# A nanobody against an anti-sigma factor antagonist

The binder covers a patch of helix, strand and loop toward the C-terminal end of an anti-sigma factor antagonist from Sphingomonadales, where nonpolar side chains lie among charged ones. All structures and outcomes here are computed, so experiments might tell a different story.

Target: MSDPNLIRVEHPRLDAAIAPAFKDEVTTRVAQGERRVLLDLSAVQFMDSTGLGVLVSLLKRMGGDGRIAVIGAGPAVLKLLQLTRLDTLFAICGSEDEARDALRG

Starting nanobody: QVQLVESGGGLVQPGRSLRLSCAASGYKSPIFRAAWYRQAPGKQRELVASILIDGLLYYADSVKGRFTISRDNGKNTVYLQMNSLKPEDTAVYYCNVGSYRYWGQGTQVTVSS

Co-folded model of the target and the binder:
Amino acid sequence: MSDPNLIRVEHPRLDAAIAPAFKDEVTTRVAQGERRVLLDLSAVQFMDSTGLGVLVSLLKRMGGDGRIAVIGAGPAVLKLLQLTRLDTLFAICGSEDEARDALRG
Amino acid sequence: QVQLVESGGGLVQPGRSLRLSCAASGYKSPIFRAAWYRQAPGKQRELVASILIDGLLYYADSVKGRFTISRDNGKNTVYLQMNSLKPEDTAVYYCNVGSYRYWGQGTQVTVSS
């Protein structure tokens, strides 16, 4: 089983100003049909609906068998994920090892 | 192997309370997300409540103020306290841990005179 595609997000804010560049970055790094992405959000201090829209688009691009696991989500990001119910779609994990385990299924 | 076992369902009269429990045996990590879903006959499964590791809570509007999700940090056990039950709360209730990862088999809750 191949390792998931690890994306370390280096933007402290995922908002409308950054969303186009962030979308280009993830589209370049995640091939159409790639099924497993590990997303490291530890550098992200703020995210709004535009930033979340990029993550939703990524999941859709991966197809119905696609899975995303998230590590490093801080309090503000966790709150947004829960308010939008995206916490139902992403496995929220405490470590890279836990996230890789979640993506093996 | 991870297994989720729900308990505490049953038949109750409107206005009464039930407490659902979900034991996550074999789960080795701290639970980062736990949730209760329900599915009534002929309807889609819906999220009822969730709790994140940092204590953030979510409740569906239809249960807010009546239901409380909680967990026992030392036992990998998740609870749903259901107060002031109504006939529309009748459903199979499912425990969910790890978002898309683990689901219980469900426990029936029936609220009827």

Numbering is sequential along each chain, with no antibody scheme. Each round makes one change to the parent, the best design so far.

## Round 1: R33K

Is it true that R33K would leave binding unaffected? Yes, predicted binding is essentially the same. In CDR1, arginine forms a salt bridge with target D87 and touches T88. Lysine loses both but keeps a hydrogen bond to the D87 backbone. Binder S99 gives up hydrogen bonds while new contacts elsewhere may compensate. The parent keeps R33.

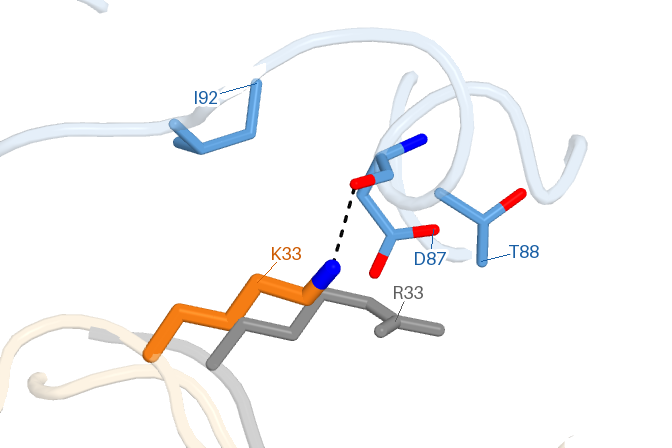
R33K beside target D87, T88 and I92, with the old side chain gray, the new one orange and target residues blue. These views use one predicted model apiece and draw its polar contacts as dashes; some don't hold up in repeat predictions, and the text doesn't count them.

## Round 2: L56I

True or false: with L56I, the nanobody binds less well than the parent. True, predicted binding falls. This CDR2 leucine rests against target K79, and its backbone hydrogen-bonds to Q82. With isoleucine, the binder's placement becomes uncertain. Branching nearer the backbone may fit poorly against this helix, and L56 stays.

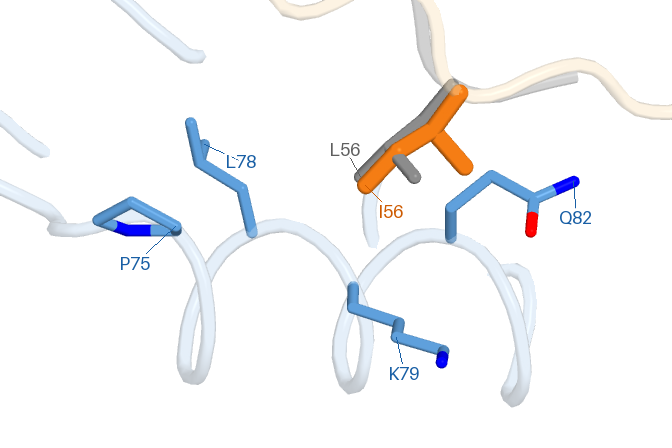
L56I near target P75, L78, K79 and Q82.

## Round 3: S29I

If S29I were the only difference from the parent, would binding remain the same? No, it is predicted to decrease sharply. The CDR1 serine only grazes target E98, and the variant has no reliable binding orientation. A branched, nonpolar side chain probably suits this acidic spot badly. The change is dropped.

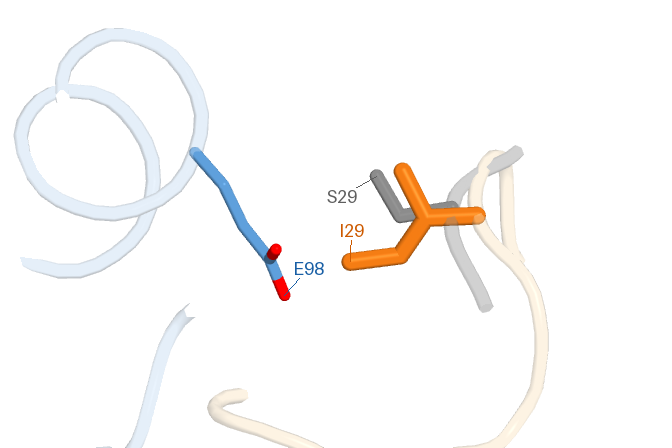
S29I near target E98, with the variant laid onto the earlier design's pose.

## Round 4: D54L

How does D54L look for binding? Very poor, with a large predicted loss. The CDR2 aspartate hardly reaches target P75 and L78, and the leucine variant cannot be placed with confidence. Such faint contacts do not explain the loss, though aspartate may support the loop's turn. D54 remains.

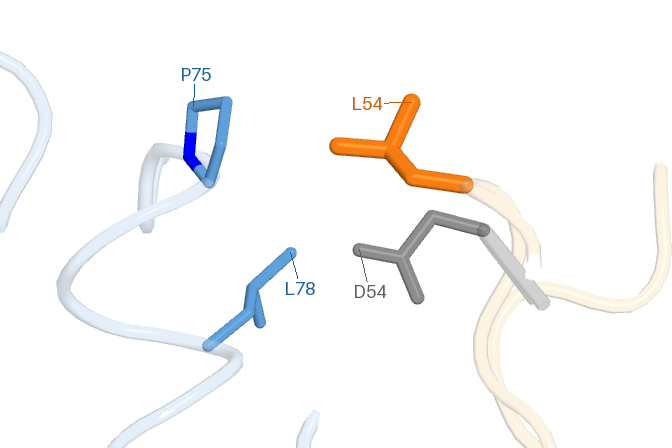
D54L near target P75 and L78.

## Round 5: L57I

Does L57I damage the interface? No, it is predicted to benefit binding. The backbone of this CDR2 leucine hydrogen-bonds to target Q82, which isoleucine only brushes. Elsewhere, binder Y27, F32 and S99 gain contacts with target E98, L78 and A91 respectively, while other contacts lapse. The binder may settle differently, but the cause is unclear. L57I joins the parent.

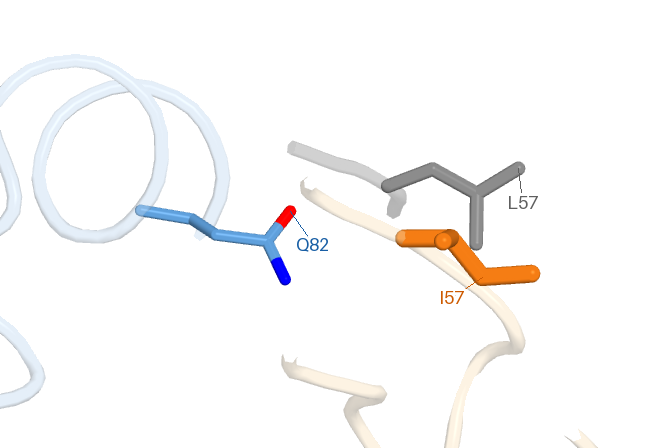
L57I beside target Q82.

## Round 6: R101Y

Is it true that R101Y would leave binding unaffected? No, modelled binding drops steeply. This CDR3 arginine makes a salt bridge and a backbone hydrogen bond with target D101, and lies against A102 and R104. Tyrosine leaves the pose in doubt. The charge pair seems to outweigh any repulsion from target R104, and arginine stays.

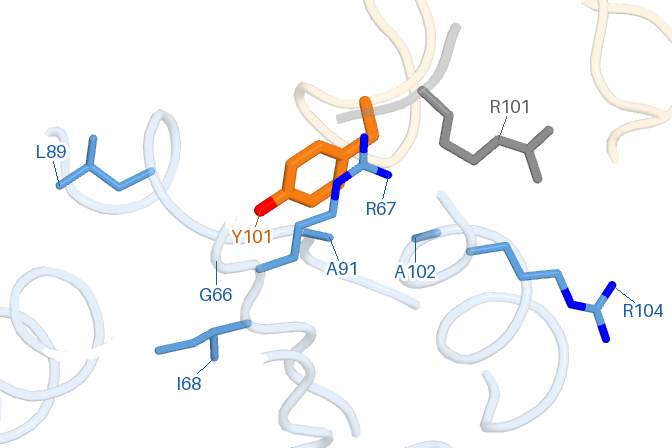
R101Y among target residues including R67, A102 and R104.

## Round 7: Y100R

True or false: with Y100R, the nanobody no longer matches the parent's binding. True, it is predicted to bind far less well. The CDR3 tyrosine nestles against target R67, F90 and A91 and hydrogen-bonds to the backbone of I68 and L89. No dependable pose emerges with arginine, which probably misses the ring's fit and brings positive charge near R67. Y100 is kept.

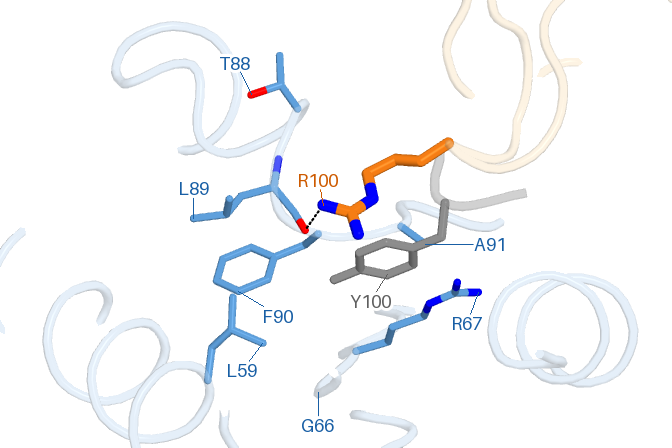
Y100R among target residues including R67, L89, F90 and A91.

## Round 8: L52F

If L52F were the only difference, would binding remain the same? No, computed binding decreases greatly. In CDR2, leucine leans on target Q82, whereas the phenylalanine variant finds no convincing position. The rigid ring may be too bulky beside this helix. The parent retains L52.

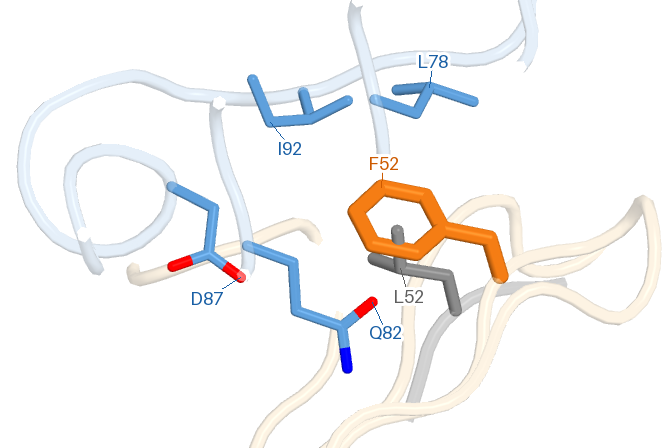
L52F near target L78, Q82, D87 and I92.

## Round 9: S29H

How does S29H look for binding? Promising: predicted binding improves. In the current parent, serine touches only target E98. Histidine spans D97, E98 and D101 and hydrogen-bonds to D101. Unlike isoleucine, it offers both reach and polar atoms, which plausibly suits this acidic helix. S29H is carried forward with L57I.

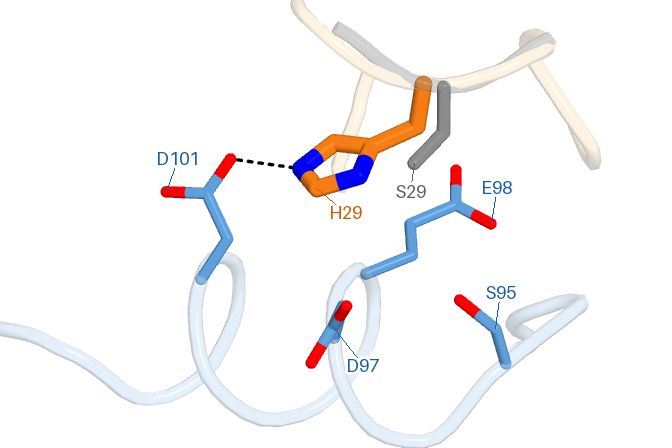
S29H beside target S95, D97, E98 and D101.

## Round 10: R33K

Does R33K damage the interface of the current parent? Yes, binding is predicted to suffer. Lysine preserves arginine's contacts with target D87, salt bridge included. However, hydrogen bonds vanish between binder F32 and target E98, and between binder S99 and target F90. The same change was neutral earlier, so its cost appears to depend on the surrounding design. R33 stays.

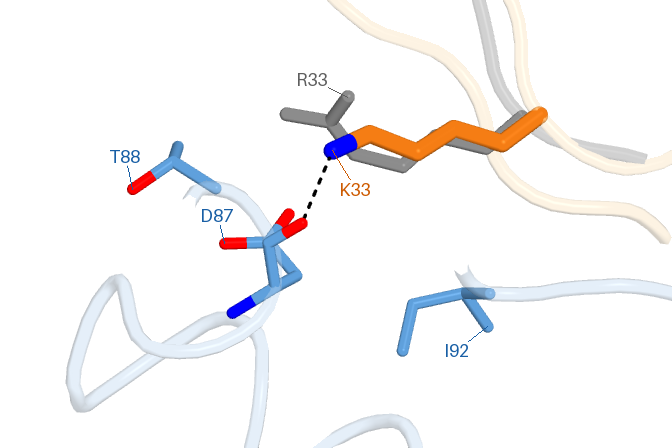
R33K near target D87, T88 and I92.

## Round 11: Y27K

Is it true that Y27K would leave binding unaffected? No, predicted binding falls heavily. The CDR1 tyrosine lies against target E98 and hydrogen-bonds to it. Lysine might seem a natural partner for glutamate, yet the complex becomes uncertain. The aromatic ring may matter more than charge pairing, and lysine is rejected.

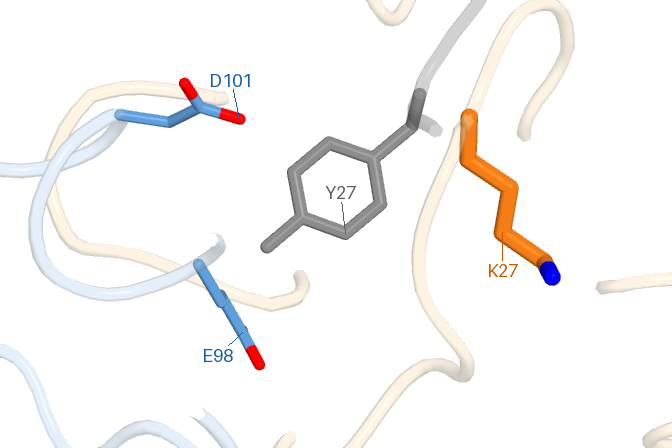
Y27K near target E98 and D101.

## Round 12: F32G

True or false: with F32G, the nanobody binds less well than the parent. True, modelled binding weakens. This CDR1 ring covers target L78, I92, C93 and G94. Glycine keeps only the backbone hydrogen bond to E98, probably leaving the largely nonpolar patch underfilled despite new contacts from binder I53 and D54. F32 is retained.

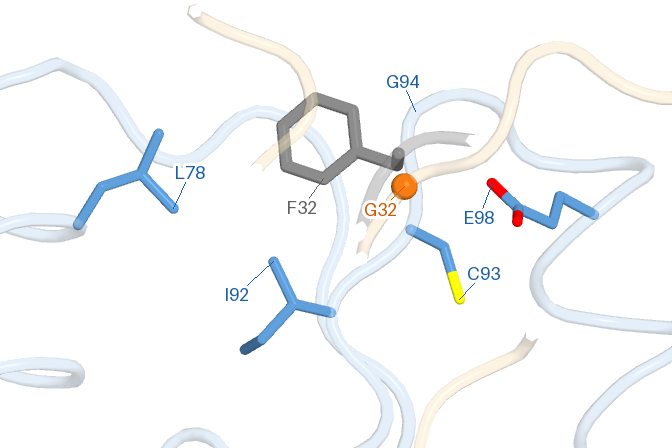
F32G beside target L78, I92, C93, G94 and E98.

## Round 13: Y27F

If Y27F were the only difference, would binding remain the same? No, it is predicted to increase. Phenylalanine gives up tyrosine's hydrogen bond and contact with target E98 and merely skims D101, while binder Y100 gains contact with target L89. These shifts do not clearly explain the gain. Given the lysine result, the ring may help shape CDR1, with the hydroxyl dispensable. Y27F enters the parent.

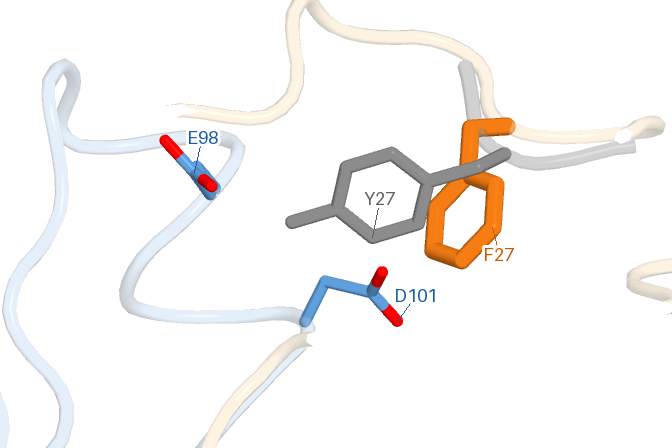
Y27F near target E98 and D101.

## Round 14: S99K

How does S99K look for binding? Unremarkable, with predicted binding about unchanged. The CDR3 serine hydrogen-bonds to the backbone of target T88 and F90 and touches A91. Lysine keeps the T88 bond and stretches along T88 to A91, apparently trading the F90 bond for broader contact. The parent keeps serine.

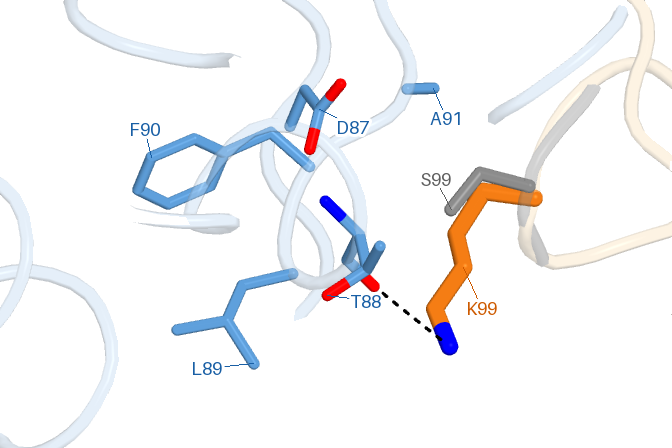
S99K alongside target D87, T88, L89, F90 and A91.

## Round 15: P30E

Does P30E damage the interface? No, binding is expected to hold. Proline and glutamate alike make only glancing contact with target E98. This CDR1 position probably sits too far out for the added charge to matter. With no gain, P30 stays.

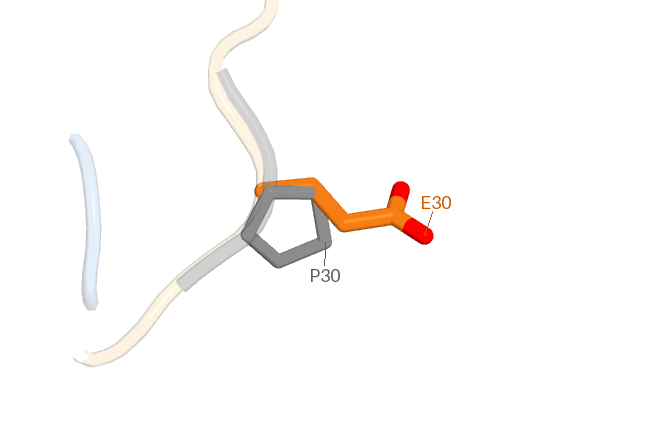
P30E, with no target residue close enough to be drawn.

## Round 16: Y102F

Is it true that Y102F would leave binding unaffected? No, the predicted drop is large. This CDR3 tyrosine presses against target D101 and hydrogen-bonds to it. Phenylalanine has no lasting target contact, and neighboring Y100 loses its bond to the target I68 backbone. The hydroxyl may hold the ring in place, and Y102 remains.

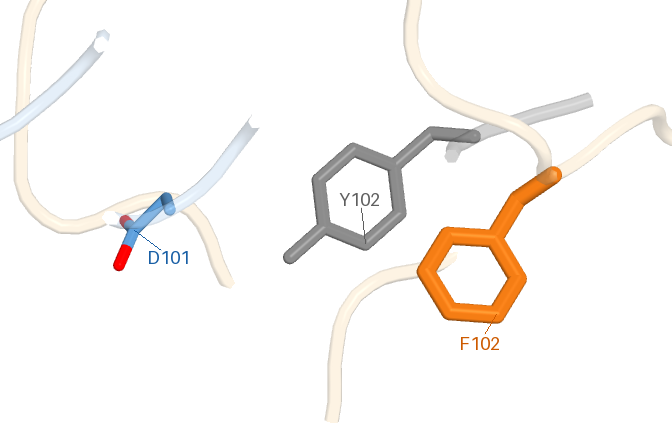
Y102F near target D101.

## Round 17: Y100D

True or false: with Y100D, the nanobody falls short of the parent's binding. True, by a wide margin in the prediction. Aspartate gains a salt bridge with target R67 but forfeits tyrosine's snug fit and backbone hydrogen bonds. Binder R101 also loses its salt bridge to target D101. Neither charge has replaced tyrosine successfully, suggesting that its shape and hydrogen bonding are what count. Y100 stays.

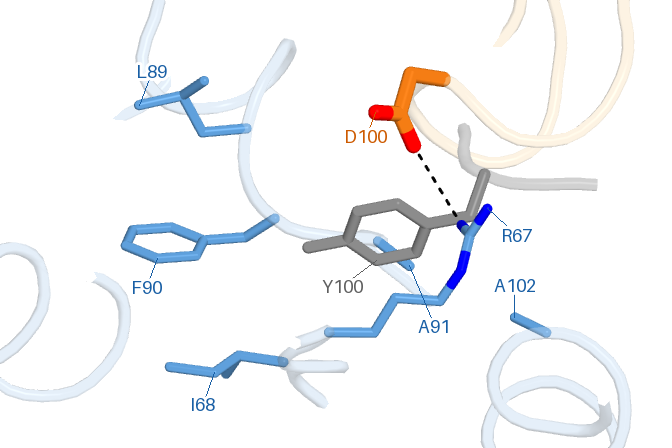
Y100D among target R67, I68, L89, F90, A91 and A102.

## Round 18: Y58F

If Y58F were the only difference, would binding remain the same? Yes, roughly so in the prediction. The CDR2 tyrosine touches target Q82 and hydrogen-bonds to R85. Phenylalanine rests against both, so the ring alone seems sufficient. The parent keeps Y58.

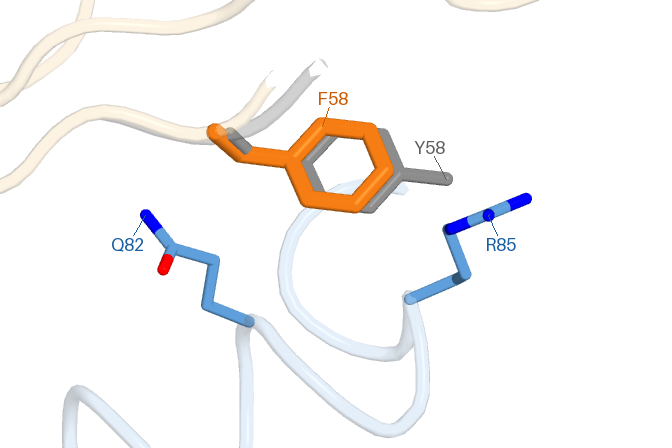
Y58F beside target Q82 and R85.

## Round 19: Y102H

How does Y102H look for binding? Very poor; computed binding deteriorates markedly. Histidine still hydrogen-bonds to target D101 but no longer lies against it, and binder S99 loses its hold on target F90 and A91. Together with Y102F, this suggests that the site needs both tyrosine's reach and its hydrogen bond. The change is not kept.

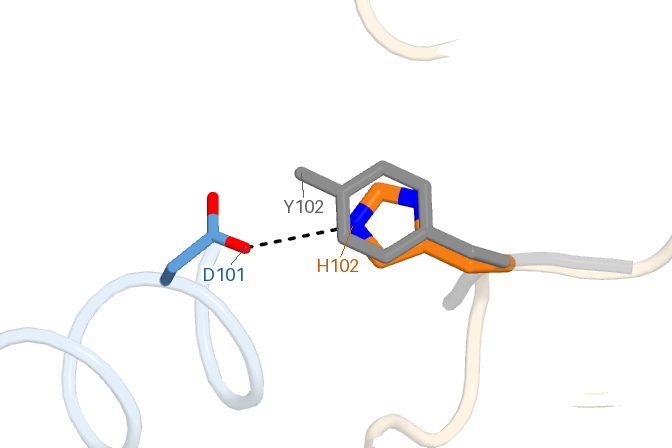
Y102H beside target D101.

## Y27F + S29H + L57I

The best design carries these three changes. It is predicted to bind far better than the starting nanobody, with a confidently modelled interface.

Final nanobody: QVQLVESGGGLVQPGRSLRLSCAASGFKHPIFRAAWYRQAPGKQRELVASILIDGLIYYADSVKGRFTISRDNGKNTVYLQMNSLKPEDTAVYYCNVGSYRYWGQGTQVTVSS

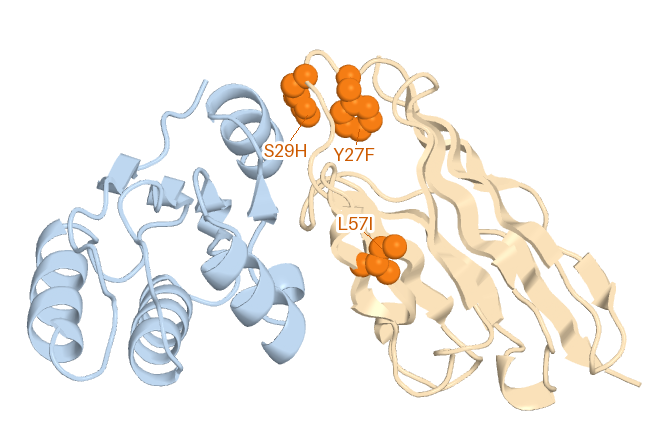
The final complex, with the target pale blue, the binder pale orange and the changed side chains as orange spheres.

## What this target wants

The predictions favor polar partners around target D101: binder H29 and Y102 for hydrogen bonds, and R101 for a salt bridge. They also favor tyrosine at binder position 100, against target R67 and L89 to A91, and phenylalanine at 32, over target L78 and I92. Arginine at 33 is the safer partner for target D87.

Along the target helix bearing L78 and Q82, the preferred binder residues are leucine at 52 and 56, aspartate at 54 and isoleucine at 57. Phenylalanine does best at binder position 27, despite little direct contact. Positions 30, 58 and 99 tolerate the alternatives tried.

The predictions argue against charge at binder position 100, lysine at 27, isoleucine at 29 or 56, glycine at 32, extra bulk at 52, leucine at 54, and replacing R101 or Y102. Even conservative changes can be costly where the fit appears close.